# Point mutations in a minibinder against a DUF7709 domain-containing protein

The target was a DUF7709 domain-containing protein from leotiomyceta.

Target sequence: MASGPNTDLAALNSAVLGAKMPEITLPDGSKVQTGTVGALLINIRAYNEAYAAGDKGKTAKLEEAMAATLPLLDRVGMFDLFTPDEWIQGANEGRKTVGKLFKEFKAQQSS

Starting binder sequence: SNEEEIERIREEMRRLRRIIRRLADDLERRLEAGDNPNTYEIEAMLQRLLVEYKELFEALKRLQ

In silico complex, binder last:
């Protein structure tokens, strides 16, 4: 259940990482929740395990968790360098899923 | 000239790309080792460098 962008992401990241993750302020004054890249990487690994097990309920929940990180990761430019197509073309099912989710996220933004 | 500035920006972007990839690899290795609580400084540096890369990318688009 989400109550605000950074507050919800902080709770998500803490749960995934098992530790409280600080917020940092970038040079332009904007704030970024740390642990977001780490949480994504952990959830990708969990996604791969659930996918191999055929656990569709768990993969659906992990897709929601991975999608929650995308607004921040887009804002900091992660996918300008690590392009979605590179992720989709690989053999890692979780990374493929993130790449597809990000393309969907961007398509909804630009209409 | 714009051509000289374009090449300067591309060279800096290549430098940042290498550093960012090393940090991302280090982050992934620490997460695989279960060192999750100690990753926030690496992630903070990674996110700062990604923003710098994005700013250079936008500057490059304006010159082309």
């Amino acid at each position: 259940m989400a109550s605000g962008p950074n507050t919800d992401l902080a709770a998500l990241n803490s749960a995934v990482l098992g530790a409280k993750m600080p917020e940092i302020t970038l040079p332009d004054g904007s704030k970024v929740q740390t642990g977001t890249v780490g949480a994504l990487l952990i959830n990708i690994r969990a996604y791969n395990e659930a996918y191999a097990a055929g656990d569709k309920g768990k993969t659906a929940k992990l897709e929601e968790a991975m999608a929650a990180t995308l607004p921040l990761l887009d804002r900091v430019g992660m996918f300008d360098l690590f392009t979605p197509d590179e992720w989709i073309q690989g053999a890692n099912e979780g990374r493929k899923t993130v790449g597809k989710l990000f393309k969907e996220f961007k398509a909804q933004q630009s209409s | 000239s714009n051509e000289e500035e374009i090449e300067r920006i591309r060279e800096e972007m290549r430098r940042l790309r290498r550093i960012i990839r090393r940090l991302a690899d280090d982050l992934e290795r620490r997460l695989e080792a279960g060192d999750n609580p100690n990753t926030y400084e690496i992630e903070a540096m990674l996110q700062r460098l990604l923003v710098e890369y994005k700013e250079l990318f936008e500057a490059l688009k304006r010159l082309q």

All structures and binding effects described here were computed predictions, not measurements.

## Asn36 to Gly

Asn36, in a binder loop, rested against the target's Leu17. With glycine there, predicted binding stayed about level, and the starting design remained the running best. Gly36 only grazed Leu17, which suggested that the asparagine's packing contributed little at this stage.

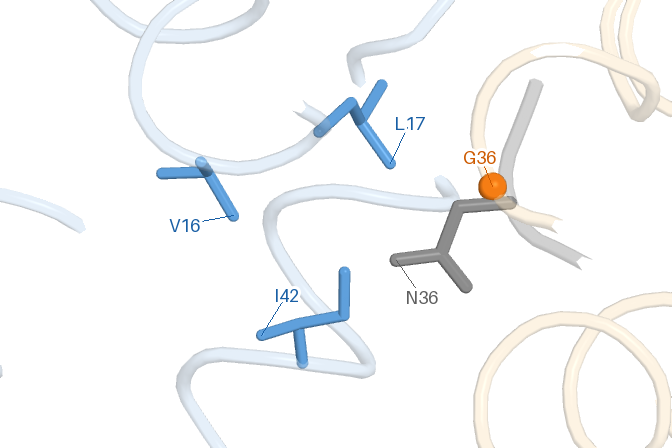
Binder Asn36 to Gly, with the old side chain in gray, the new residue in orange, and target Val16, Leu17 and Ile42 in blue. Only one of the repeated predictions is pictured each time, with dashes for its possible hydrogen bonds; the description keeps to bonds found in a majority of the models.

## Leu31 to Phe

Leu31, on the binder's first helix, packed against target Gly38, Leu41 and Ile42, and its backbone hydrogen-bonded to Arg45. The phenylalanine mutant's modelled grip loosened, so leucine stayed. The mutant could not be placed reliably on the target; perhaps the ring was too bulky to lie against this helix.

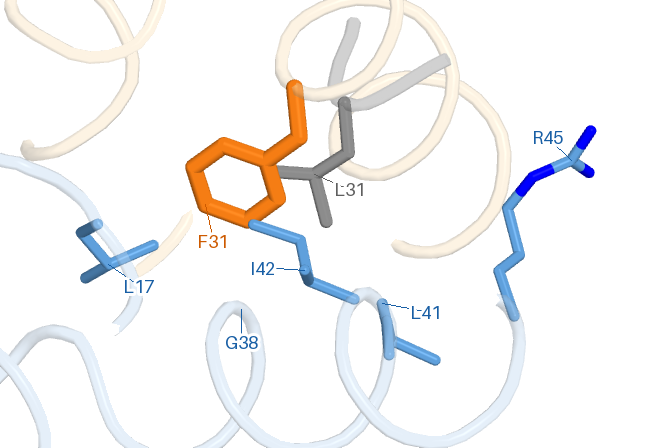
Binder Leu31 to Phe, with target Gly38, Leu41, Ile42 and Arg45.

## Leu50 to Phe

Leu50, on the binder's second helix, touched target Val76 and Met78. Phenylalanine was expected to leave affinity essentially intact and was not adopted. The ring kept both contacts and reached target Leu81, whose backbone also gained a hydrogen bond from binder Arg17. This hydrophobic patch apparently had room for a larger residue without rewarding it.

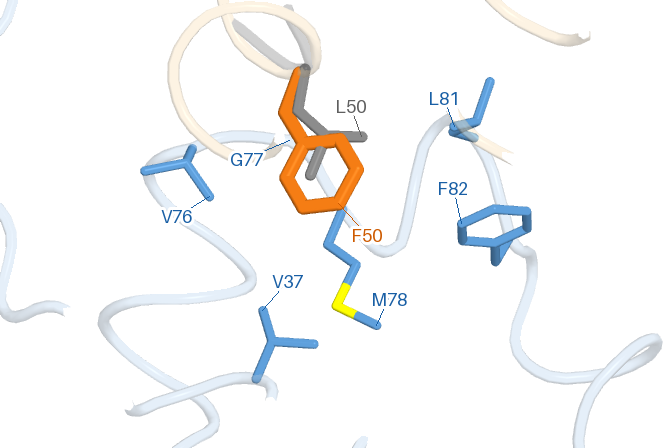
Binder Leu50 to Phe, with target Val76, Met78 and Leu81.

## Lys54 to Tyr

Further along the second helix, binder Lys54 hydrogen-bonded to the backbone of target Arg75. Given tyrosine, computed binding dropped. No dependable bound arrangement emerged, but a rigid ring probably could not reach that backbone as the flexible lysine had.

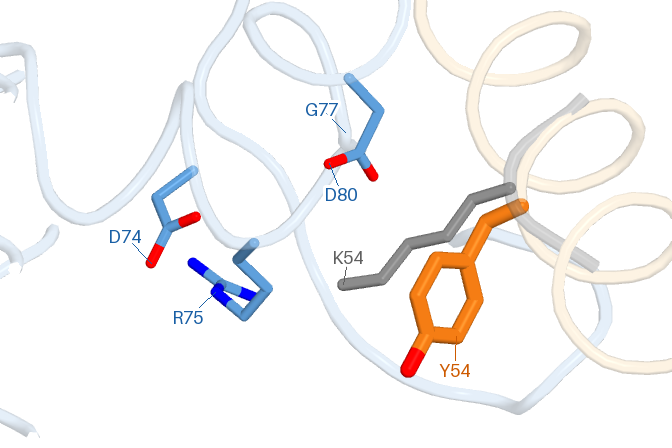
Binder Lys54 to Tyr, laid onto the earlier design's pose, with target Asp74, Arg75 and Asp80.

## Lys54 to Met

The same binder lysine, with its bond to target Arg75, was next replaced by methionine. The predicted grip weakened, and Lys54 was retained. This complex was also uncertain. Since methionine is flexible but uncharged, the two mutants together suggested that lysine's charged, hydrogen-bonding tip was what mattered.

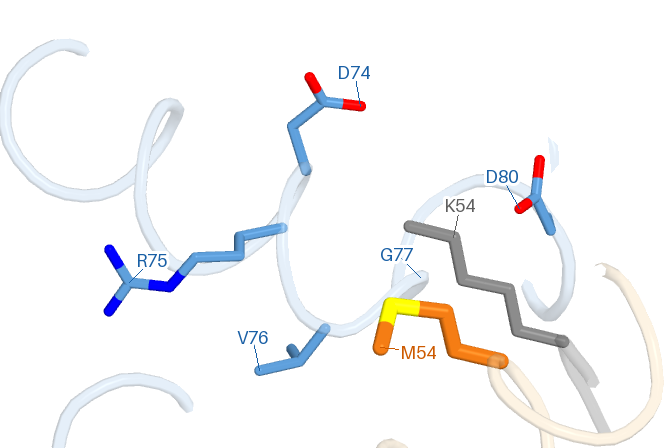
Binder Lys54 to Met, with target Asp74, Arg75, Val76 and Asp80.

## Glu43 to Asp

Glu43, on the binder's second helix, packed against target Thr34, Gly35 and Val37 and hydrogen-bonded to the backbone from Gly35 through Gly38. Aspartate was expected to raise affinity, and this mutant became the running best.

Asp43 kept those hydrogen bonds and the packing on Gly35 and Val37. Elsewhere, binder Asn36 gained a hydrogen bond to the backbone of target Leu17, and binder Val51 made a backbone-to-backbone bond with target Val76. Around Gly35 the target passes from a loop into the start of a helix, where exposed amide groups typically welcome a carboxylate. The shorter side chain may have satisfied them while letting the binder sit closer.

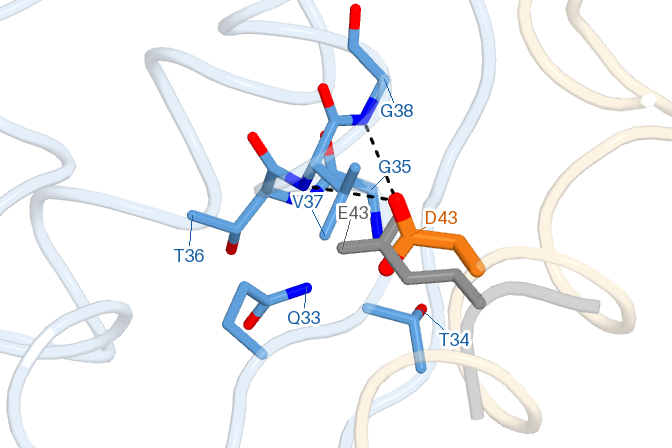
Binder Glu43 to Asp, with the target stretch from Gln33 to Gly38.

## Leu27 to Met

Leu27, on the binder's first helix, lay against target Val37 and Leu41. With methionine, predicted binding fell far below that of the running best. There was no trustworthy complex to inspect, but hydrophobicity alone seemed insufficient, and leucine's branched shape was probably important.

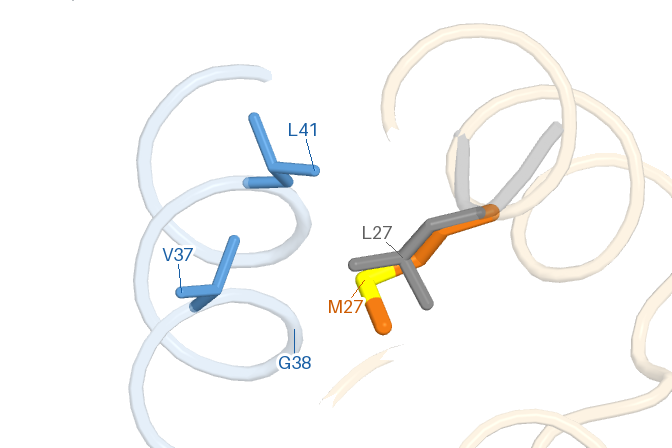
Binder Leu27 to Met, with target Val37, Gly38 and Leu41.

## Pro37 to Met

Pro37, in the binder's loop, had no consistent contact with the target. The methionine mutant's computed hold loosened, so proline stayed. Met37 found no steady partner either, although binder Arg48 picked up packing against target Ile24. The contacts did not explain the loss; proline may have helped shape the loop.

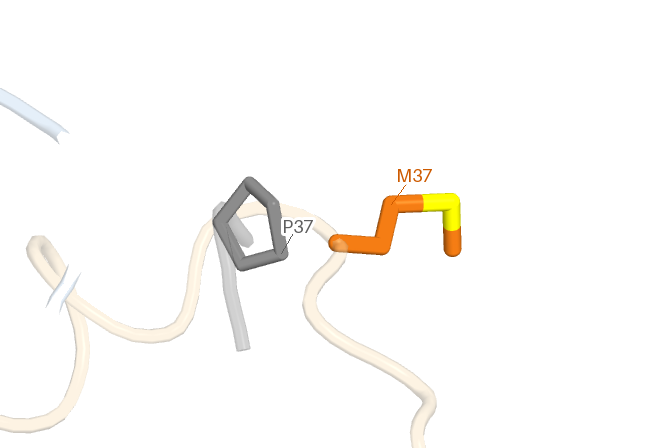
Binder Pro37 to Met, with the old binder laid onto the new pose and no target residue near enough to draw.

## Arg21 to Trp

Arg21, on the binder's first helix, leaned on target Phe82 and formed a salt bridge with Glu86. Tryptophan was expected to lower affinity and was not kept. The mutant's position on the target was uncertain, leaving both the lost charge and the added bulk as plausible causes.

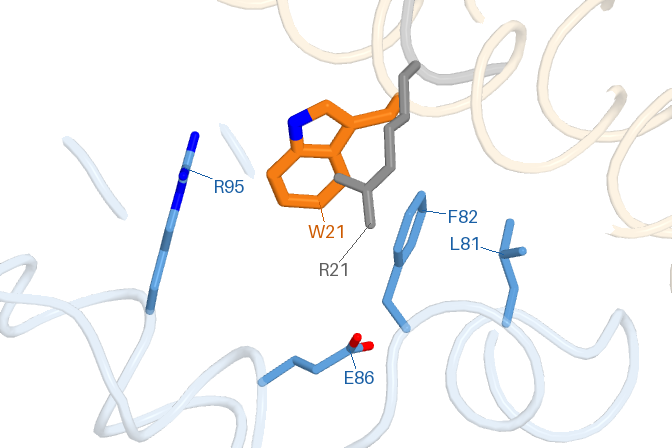
Binder Arg21 to Trp, with target Leu81, Phe82 and Glu86.

## Asp43 to Gln

Binder Asp43, hydrogen-bonded to the target backbone from Gly35 through Gly38, was changed to glutamine. Modelled binding dropped steeply, and no convincing complex was found. Glutamine is about as long as the original glutamate, which had fitted this site, so the missing negative charge was a likelier cause than length alone.

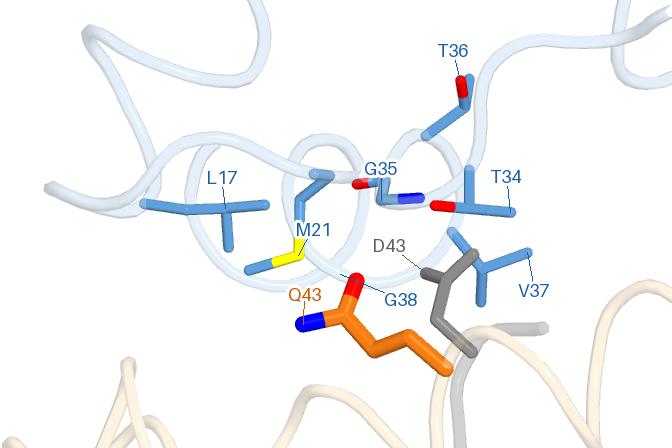
Binder Asp43 to Gln, with target Thr34 through Gly38.

## Tyr53 to His

Tyr53, on the binder's second helix, packed against target Leu81. The histidine mutant's predicted grip tightened, and His53 joined Asp43 in the running best. Histidine touched the same leucine, so the contacts offered no clear explanation. The smaller ring may simply have fitted more comfortably.

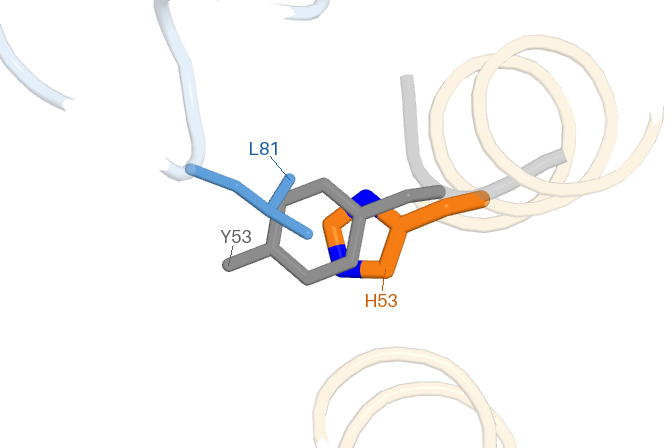
Binder Tyr53 to His, with target Leu81.

## Tyr40 to Trp

Early in the second helix, binder Tyr40 lay on target Met21, Pro22 and Thr34. Tryptophan was expected to increase affinity, and it was carried forward with Asp43 and His53. Trp40 had the same partners, and its broader ring probably covered this largely nonpolar surface more fully.

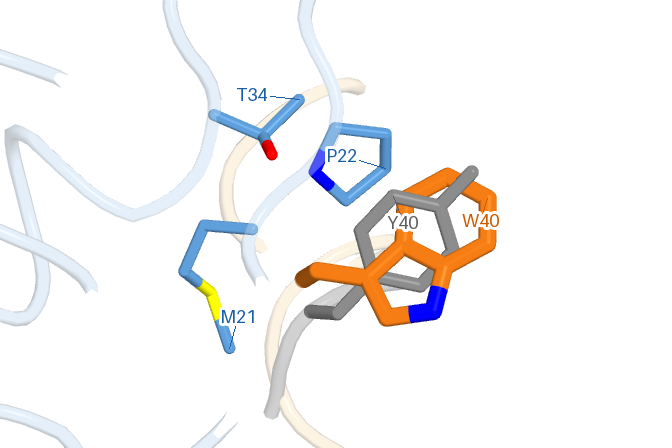
Binder Tyr40 to Trp, with target Met21, Pro22 and Thr34.

## Ile20 to Val

Ile20, on the binder's first helix, touched target Leu81 and Phe82. With valine, computed binding held roughly steady, and the running best was unchanged. Val20 reached both residues, suggesting that isoleucine's extra carbon was dispensable. Contacts also returned between binder Arg21, Asp43 and Val51 and target Glu86, Thr34 and Val76, respectively, without evident benefit.

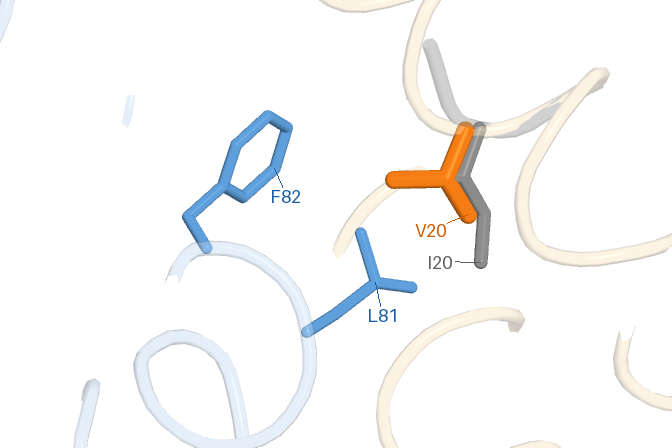
Binder Ile20 to Val, with target Leu81 and Phe82.

## Gln47 to Ile

Gln47, on the binder's second helix, packed against target Val32 and hydrogen-bonded to the backbone of Gln33. The isoleucine mutant's modelled grip slackened, so glutamine stayed.

Ile47 touched target Val32 and Val76 but could not make the hydrogen bond. Binder Trp40 and Arg48 also lost their packing on target Thr34 and Leu26, respectively. These losses apparently outweighed both the new hydrophobic contact and the separation of the like charges on binder Glu55 and target Asp28.

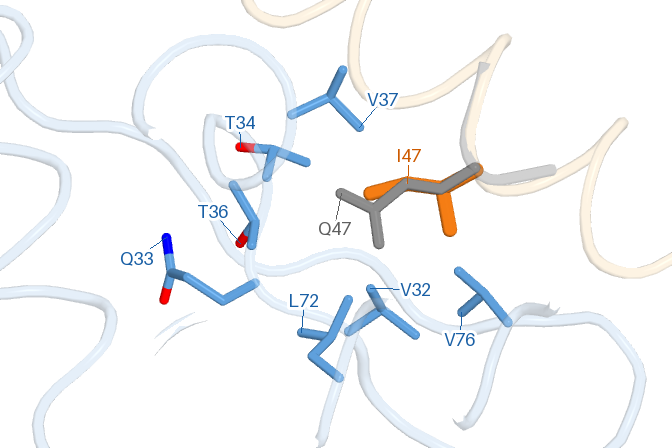
Binder Gln47 to Ile, with target Val32, Gln33 and Val76.

## Ile20 to Met

Binder Ile20, still against target Leu81 and Phe82, was then changed to methionine. Affinity was predicted to fall, and isoleucine was retained. Met20 kept Leu81 but lost Phe82, and binder His53 came away from Leu81. A salt bridge from binder Glu32 to target Arg45 and packing of binder Leu46 on target Val37 did not compensate. As valine had been tolerated, the position seemed to prefer a compact, branched side chain.

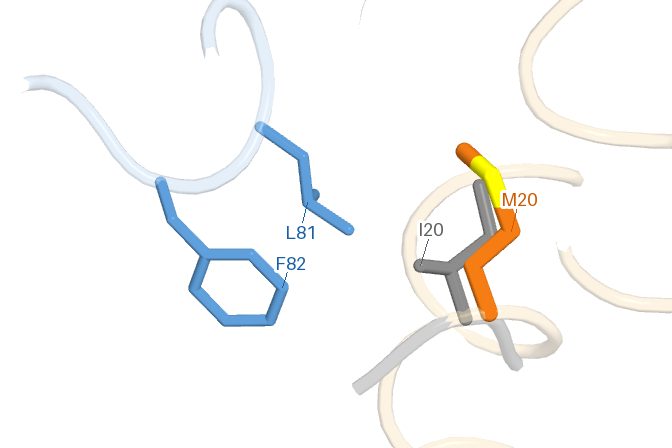
Binder Ile20 to Met, with target Leu81 and Phe82.

## Asp43 to Asn

Binder Asp43, bonded to the target backbone from Gly35 through Gly38, was replaced by asparagine. Predicted binding dropped sharply, and aspartate stayed. The mutant had no well-defined placement on the target. Asparagine nearly matches aspartate in size but is neutral, so this result, like the glutamine one, pointed to a need for the carboxylate.

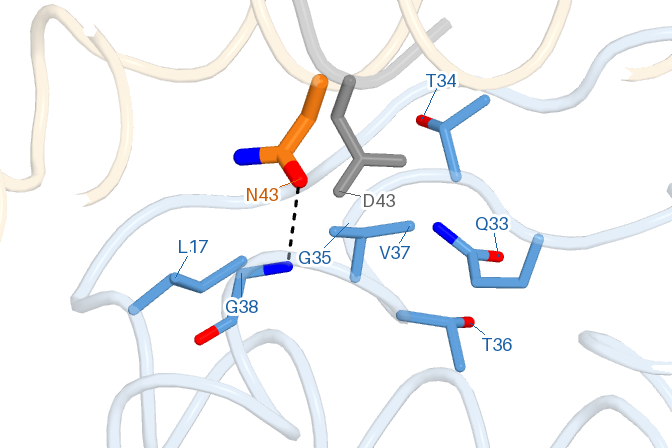
Binder Asp43 to Asn, with target Gln33 through Gly38.

## Pro37 to Tyr

In the running best, the binder's loop residue Pro37 now rested on target Ala19. The tyrosine mutant's computed grip loosened, and it was set aside. Tyr37 made no lasting contact with the target. Losing Ala19 may have mattered, but methionine had done worse than proline even without that contact to lose, so a role in loop shape fitted both results better.

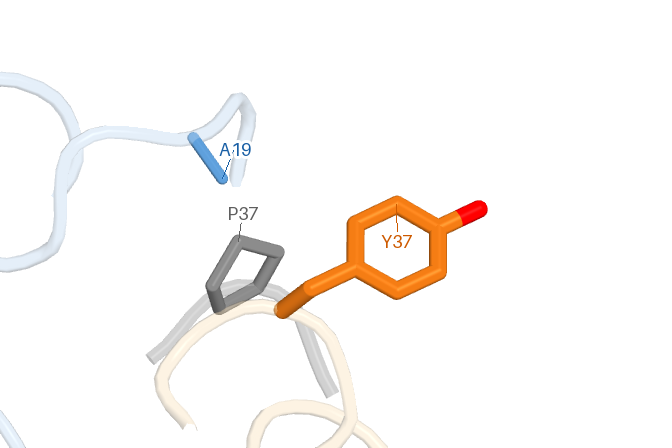
Binder Pro37 to Tyr, with target Ala19.

## Glu43 to Asp, Tyr53 to His and Tyr40 to Trp together

The best design overall carried these three mutations. It was predicted to bind far better than the starting design, with a confidently modelled interface.

Final binder sequence: SNEEEIERIREEMRRLRRIIRRLADDLERRLEAGDNPNTWEIDAMLQRLLVEHKELFEALKRLQ

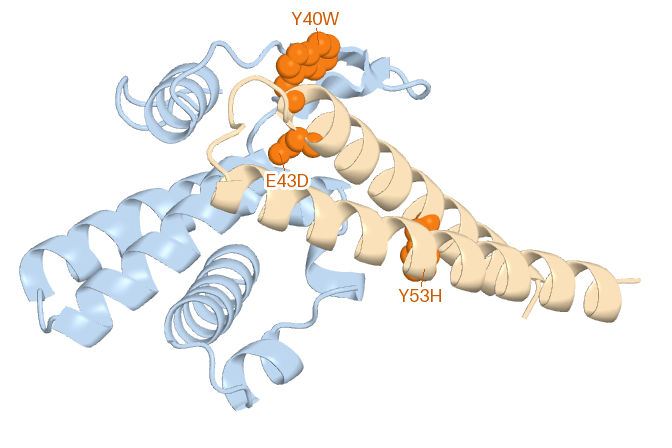
The whole final complex, with the target in pale blue, the binder in pale orange, and the side chains of binder Trp40, Asp43 and His53 as orange spheres.

The predictions most clearly favored a carboxylate at binder position 43, facing the target backbone from Gly35 through Gly38, with aspartate ahead of glutamate. They also favored keeping binder Gln47 and Lys54, which hydrogen-bonded to the target backbone at Gln33 and Arg75.

Around those polar contacts, the preferred binder had a broad aromatic ring at position 40 over target Met21 and Pro22, histidine at 53 beside target Leu81, and leucines at 27 and 31 against the target helix bearing Val37 and Leu41. Binder position 20 accepted isoleucine or valine, and position 50 leucine or phenylalanine.

The predictions argued most strongly against a neutral amide at binder position 43 or methionine at 27. They also disfavored methionine at 20, phenylalanine at 31, tryptophan in place of Arg21, isoleucine at 47, and methionine or tyrosine in place of Pro37 or Lys54.